# Nanobody edits against a Bacillaceae carbohydrate deacetylase

Target, carbohydrate deacetylase from Bacillaceae: MRNVIINADDFGLCRGVNYGIVDSHRFGIVNSTTMLVNMPGTLHAVELAKVYPELQVGIHLTLTCGRPVSGGVPSLLDERGLFRYTSRIFEEREINVDEVEMEWEAQVDKFLSFGLPLSHIDSHHHVHSFRPLIPVVKRLSERFGIPVRNVPCDGLDAMNVLTDRFSMDFYGDGVSVEGLKRILDSRDEGETLEIMCHPAYVDTYLKGNSSYCEQRLRELDVLTGIKEWAF

Starting nanobody, numbered sequentially along the chain: QVQLVESGGGLVRTGGSLRLSCAASGSTSDIAFTKWYRQAPGLQREWIATIGRGGWTFYASSVEGRFTGSRENEETVYLYLNNLEPEDTAVYYCEVYIYSTKRYYWGQGTQVTVSS

Structure prediction before any mutation:
Amino acid sequence: MRNVIINADDFGLCRGVNYGIVDSHRFGIVNSTTMLVNMPGTLHAVELAKVYPELQVGIHLTLTCGRPVSGGVPSLLDERGLFRYTSRIFEEREINVDEVEMEWEAQVDKFLSFGLPLSHIDSHHHVHSFRPLIPVVKRLSERFGIPVRNVPCDGLDAMNVLTDRFSMDFYGDGVSVEGLKRILDSRDEGETLEIMCHPAYVDTYLKGNSSYCEQRLRELDVLTGIKEWAF
Amino acid sequence: QVQLVESGGGLVRTGGSLRLSCAASGSTSDIAFTKWYRQAPGLQREWIATIGRGGWTFYASSVEGRFTGSRENEETVYLYLNNLEPEDTAVYYCEVYIYSTKRYYWGQGTQVTVSS
């Protein structure tokens, strides 16, 4: 139990995601989640987090969806004022690190203003593992005294990481009871492990705004399908 | 040590406007955000607005579109109360979070009274 974190990403994206995460916690094995602070479901997620205090809540930093919290980060935005980056951010040659730091500090501050305990840091599309941003992530982790999702990349393994190992294998075609057991069984003795997941019910916002949509229903089914897991 | 003083409250007619001020003094260089709350007689305290260090703002649905927060500098924020209704009558408080102490600090409050 204490050696495994089942983290549901995207808390706050929309109400369908929020309810799917909470049900995966209430009736399933999800024990941790990370919140987007800039999305239509954010306030709803805050309300739910207060109702279920045993669900650990971290921050899900973003540069890839929604609008900025900061007012002064024009290099990060498209002509509509939305974040311009996608999951392909790792292909960028340059990024305005100062504007990212300003924006991510504002995202963390906004989280803290909700009055929730902040357990850890990760990011939408794992953008916190983008090499130019590693110094920003390190400063955030040190400033707030919180661990970071251990995505395999240069520089993160030297930080205060959440777990010894992080698995992305429970995703898409990897979503099954058998796949989840394989990930859990792969642990060395005493090794801490984080598994990401994306359970949700599908609402119209999710359908119109995420390429990973109906697959979240399969995750929800698996994560709630076995009432008591030994890990 | 941090001290907060709210000011700018008073008596105003329905439809009127006020500007509230929250001024922090002491060790104020690391204020993360300032929150505004209000408490009407016999009711629980209600969060209404947050103003971040960088000037970003976030509002409760009950006041969004009518109330506007702004940051003058690291120590001082304003809350502009527009189109006031009798239901807005309350004591208005500010609260700051200080990174170095990891603590919240409250002001004494300022009374807003909206008459018909």

All structures and binding effects described here were computed rather than measured.

## A32S/F58W

A32S/F58W was flagged for a large predicted loss of affinity against the starting design. Binder A32, in CDR1, had only grazed target D109, while F58, in CDR2, had rested against target L43, K110 and F114. The candidate could not be placed reliably on the target, so its contacts offered no explanation. The larger indole may have crowded the site, but its effect could not be separated from the serine's. The start remained the working design.

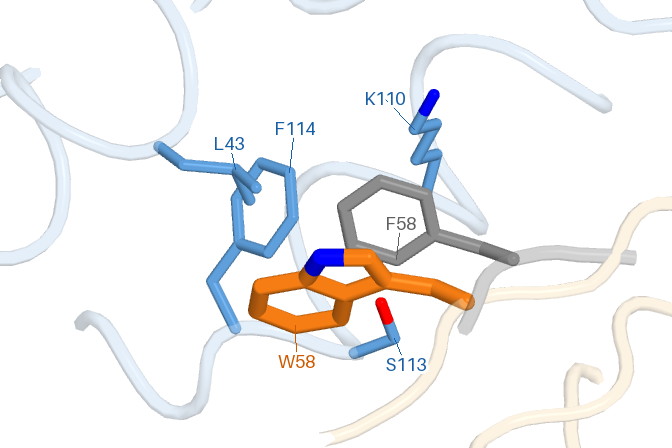
F58W beside target L43, K110, S113 and F114, with the old side chain gray, the new one orange and target residues blue. Dashes in these pictures mark polar contacts in a single prediction; only those that persist from model to model count as bonds in the text.

## F58V/K102A

The call on F58V/K102A was better predicted binding. Valine kept the contacts with target L43 and K110 but gave up F114. Binder position 102, in CDR3, made no lasting contact as lysine or alanine. Elsewhere, binder Y99 gained packing against target D109 and L112, while binder F33 lost its contact with D109. A smaller side chain at 58 may have let the nanobody settle differently, though removing the lysine's charge could also have mattered. Both edits entered the working design.

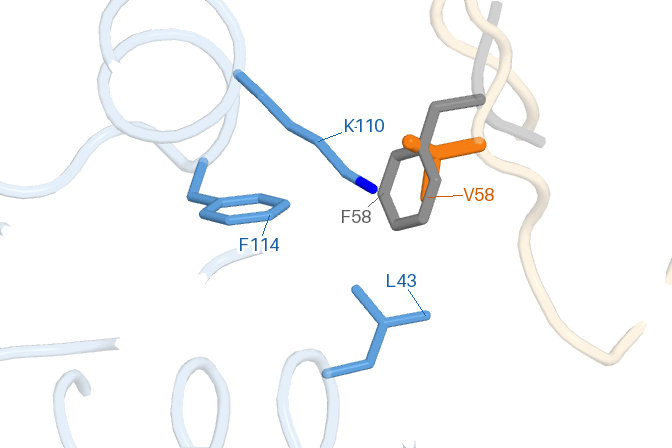
F58V with target L43, K110 and F114.

## A32S/Y99E

After A32S/Y99E, the binder was expected to have far lower affinity than the working design. Serine at 32 skimmed target D109 just as alanine had. Binder Y99, in CDR3, had hydrogen-bonded to D109 and lain against target D109, L112, R143 and F144. Glutamate traded these contacts for a salt bridge with R143 and put a negative charge near D109. Binder V58 also lost target K110. Repulsion and lost aromatic packing probably outweighed the new bridge, and neither edit was kept.

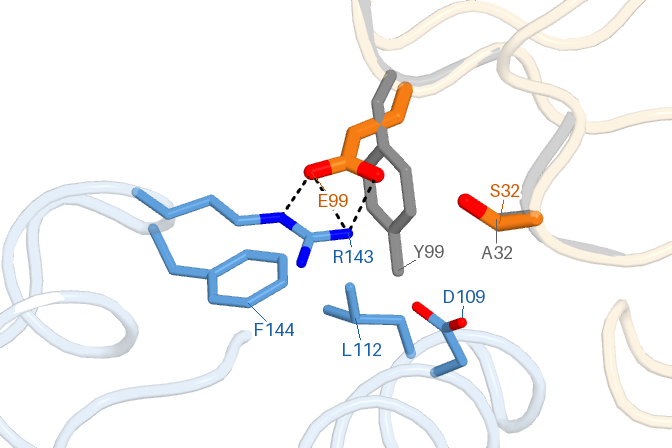
A32S/Y99E with target D109, L112, R143 and F144.

## A32L/V58A

The A32L/V58A candidate's modelled grip was far looser than the working design's. Binder A32 had sat at the fringe of target D109, and binder V58 had met target L43 and K110. No dependable binding arrangement emerged afterward. Leucine may have been too bulky beside the aspartate, or alanine too short to reach L43. Both edits were dropped.

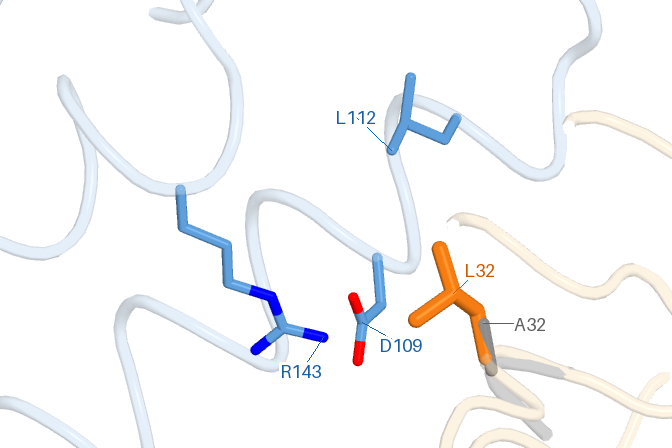
A32L with target D109, L112 and R143.

## F33Y/W56Y

In this binder, F33Y/W56Y sharply reduced predicted binding. F33, in CDR1, had covered target L112 and S113, and binder W56, in CDR2, had spanned target V69, D109 and K110. The candidate's position on the target was uncertain. Although both replacements were aromatic, one added a hydroxyl that may have been costly to bury, and the other shrank the ring surface. The working design stood.

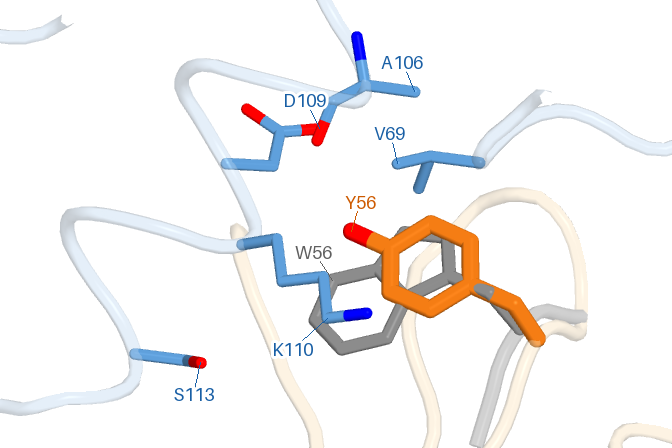
W56Y, laid onto the earlier design's pose, with target V69, A106, D109, K110 and S113.

## G54A/Y99N/Y104S

G54A/Y99N/Y104S drew a flag for a predicted affinity gain. In CDR2, alanine at 54 reached target S70, where glycine had made no stable contact. Asparagine at 99 preserved the hydrogen bond to target D109 and the contact with F144, but shed the tyrosine's other packing. Binder Y104, in CDR3, had brushed target L112, whereas serine held no contact.

Binder D30 also gained a salt bridge with target R143, binder A32 closed onto target D109, and binder W56 reached target S113, although binder V58 lost target K110. The added methyl and these shifts plausibly made up for the missing rings, but no single edit could be credited. All three were carried forward.

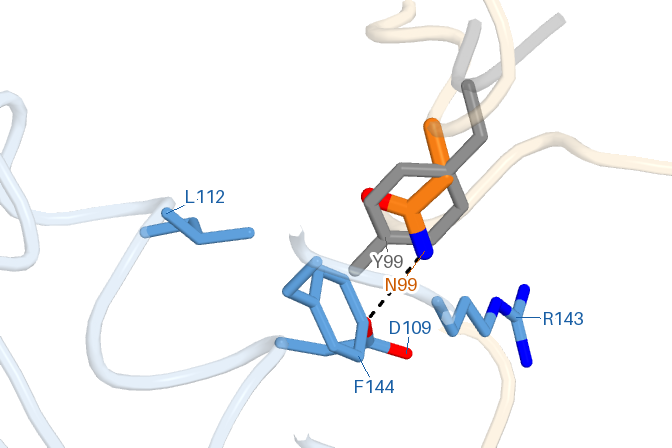
Y99N with target D109, L112, R143 and F144.

## N99R

For N99R, the computed call was better binding. Arginine replaced the hydrogen bond to target D109 with a salt bridge and still lay against target F144, though its charge came close to target R143. Binder D30 lost its bridge to R143, while binder R53 lost both its bridge to D109 and its unfavorable approach to R143. Arginine appeared to suit this spot because its long chain could pack against a ring while its tip paired with the acid. It joined the working design.

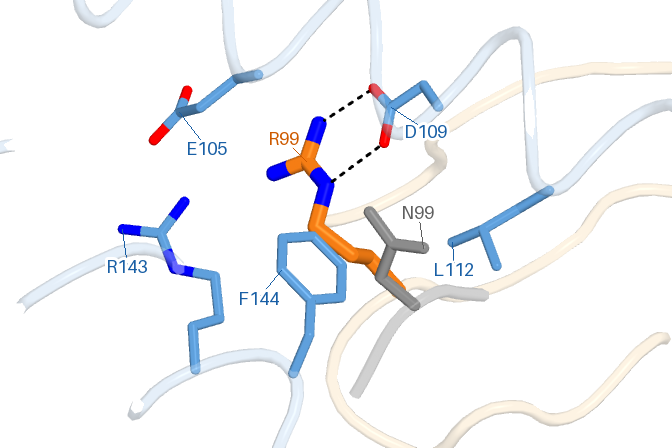
N99R with target E105, D109, L112, R143 and F144.

## R99Q

After R99Q, the binder showed a loss in predicted affinity relative to the working design. Glutamine stayed against target F144 and hydrogen-bonded to target R143, but the salt bridge from position 99 to target D109 was gone. The bridges from binder D30 to R143 and binder R53 to D109 returned, as did R53's proximity to the like charge of R143. This suggested that pairing with D109 from position 99 was the more favorable arrangement. R99 was retained.

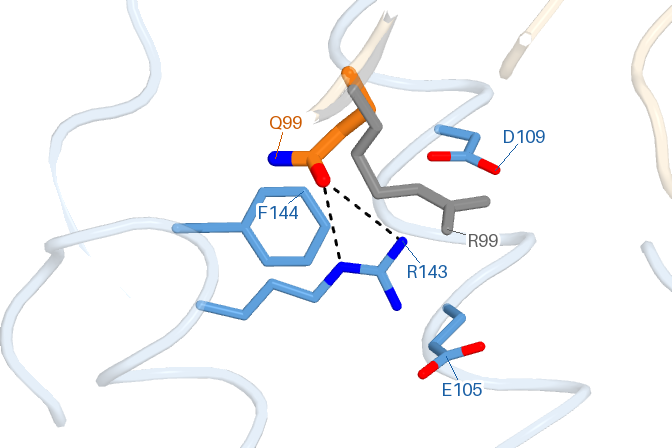
R99Q with target E105, D109, R143 and F144.

## K35R/A54R

The K35R/A54R candidate was predicted to hold the target more loosely. At 35, in CDR1, arginine reproduced the lysine's packing against target S113 and its hydrogen bond to that residue's backbone. Arginine at 54 kept target S70, added target M102 and A106, and formed a backbone-to-backbone hydrogen bond with target G71. These richer contacts did not explain the loss, and neither edit was adopted.

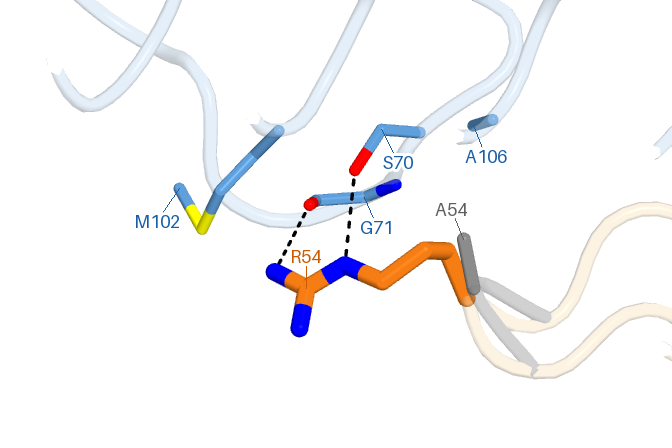
A54R with target S70, G71, M102 and A106.

## F33Y/V58F/Y97R

The flag on F33Y/V58F/Y97R was a steep fall in predicted affinity. Binder F33 had lain across target D109, L112 and S113, binder V58 had touched target L43, and binder Y97, in CDR3, had only just reached L112. The candidate yielded no trustworthy complex. The added hydroxyl, the restored bulk at 58 and a charge near a leucine were all possible causes. The working design was unchanged.

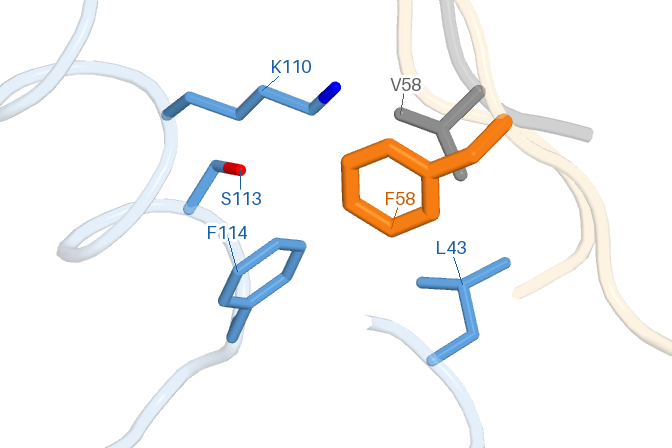
V58F with target L43, K110, S113 and F114.

## F33G/Y97R

F33G/Y97R was called far worse for predicted binding. Glycine removed the ring that had covered target D109, L112 and S113, and arginine replaced the tyrosine at the edge of L112. New contacts could not be assigned with confidence. Losing the phenyl surface was a plausible cause, but Y97R was never tested alone and may have contributed. Both edits were set aside.

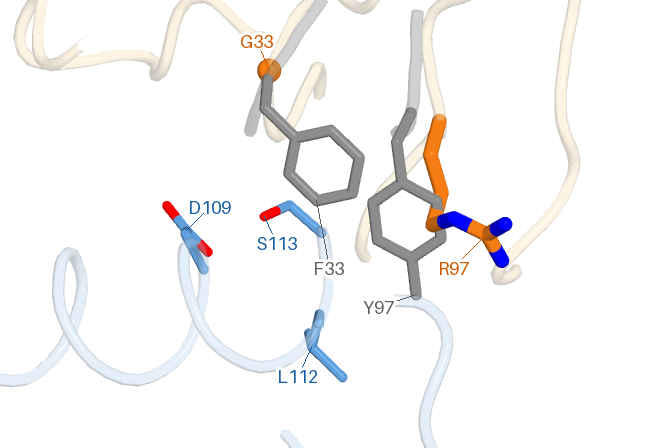
F33G/Y97R, laid onto the earlier design's pose, with target D109, L112 and S113.

## T50Y

In this nanobody, T50Y greatly weakened computed binding. Binder T50, in CDR2, had made only glancing contact with target S113, and the tyrosine version found no convincing fit. As the sole edit, it accounted for the loss, perhaps because there was no room for a ring so close to the target helix. Threonine stayed.

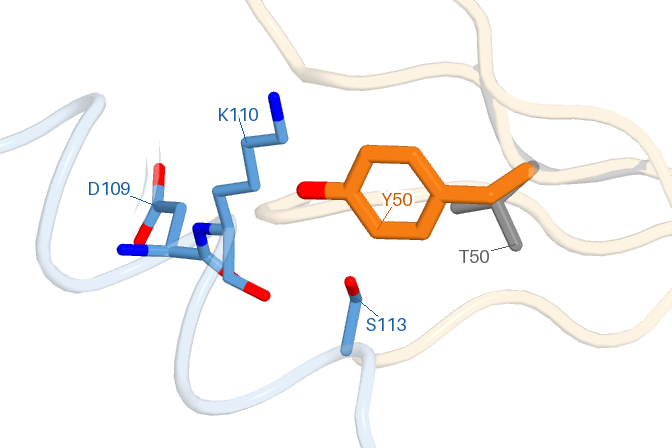
T50Y, laid onto the earlier design's pose, with target D109, K110 and S113.

## A54N/W56Y

After A54N/W56Y, expected affinity fell far below that of the working design. Binder A54 had rested on target S70, and binder W56 had stretched from V69 in the same target loop to helix residues D109, K110 and S113. The candidate's binding geometry was unresolved. This second large loss involving W56Y suggested that the broad indole mattered, although another edit accompanied it each time. Neither edit was kept.

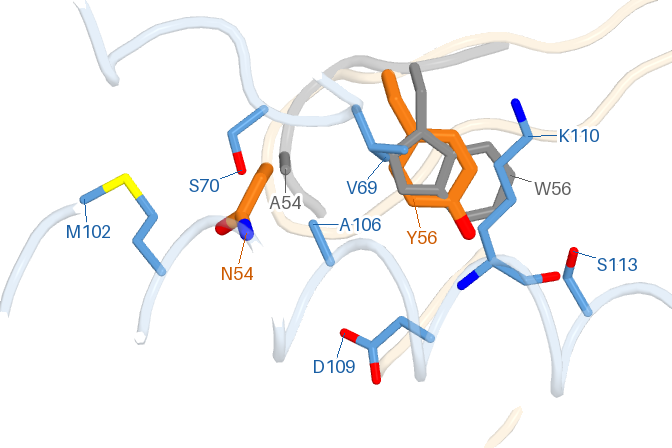
A54N/W56Y with target V69, S70, M102, A106, D109, K110 and S113.

## K35S/V58W/Y97R

The predicted grip of K35S/V58W/Y97R was much looser than the working design's. Serine at 35 lost the lysine's packing and backbone hydrogen bond at target S113, and arginine at 97 lost the faint touch on target L112. Tryptophan at 58 kept target L43, added F114 and hydrogen-bonded to S113, while binder R99 gained a salt bridge with target E105. Losing the lysine's anchor may have outweighed those gains, though both other edits had also appeared in earlier large losses. None was carried forward.

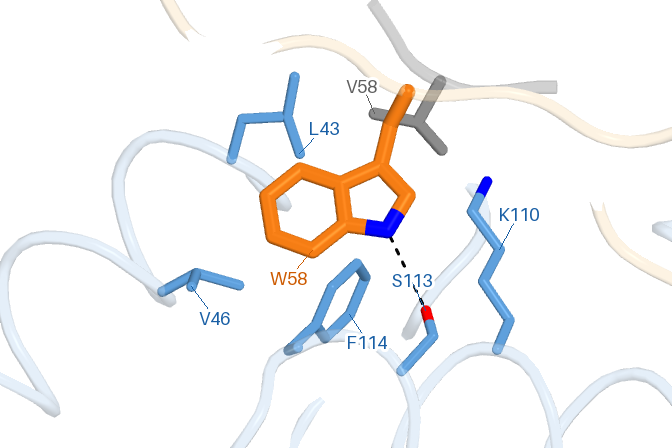
V58W with target L43, V46, K110, S113 and F114.

## G54A/F58V/Y99R/K102A/Y104S

The best design overall was the one reached with N99R. It combined these five changes and was predicted to bind far better than the start, with a confidently modelled interface.

Final sequence: QVQLVESGGGLVRTGGSLRLSCAASGSTSDIAFTKWYRQAPGLQREWIATIGRAGWTVYASSVEGRFTGSRENEETVYLYLNNLEPEDTAVYYCEVYIRSTARSYWGQGTQVTVSS

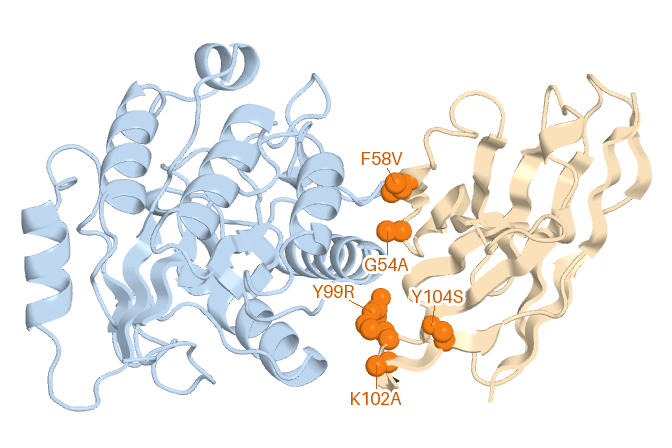
The whole final complex, with the target pale blue, the binder pale orange and the side chains that differ from the start as orange spheres.

The predictions favored a binder that covered the target helix at D109, K110, L112 and S113 with aromatic side chains, namely phenylalanine at binder position 33 and tryptophan at 56, while binder K35 hydrogen-bonded to the S113 backbone. The clearest preference was at binder position 99, where arginine paired with target D109, packed against F144 and outperformed both asparagine and glutamine. Small nonpolar binder residues completed the interface: A32 on target D109, A54 on target S70 and V58 on target L43.

The predictions argued directly against tyrosine at binder position 50. Less certainly, because the edits came in combination, they disfavored an acid at 99, tyrosine at 33 or 56, glycine at 33, arginine at 97, alanine or an aromatic ring in place of V58, and the replacements tried for A32, K35 and A54. Extra contacts from a larger side chain did not reliably bring stronger predicted binding.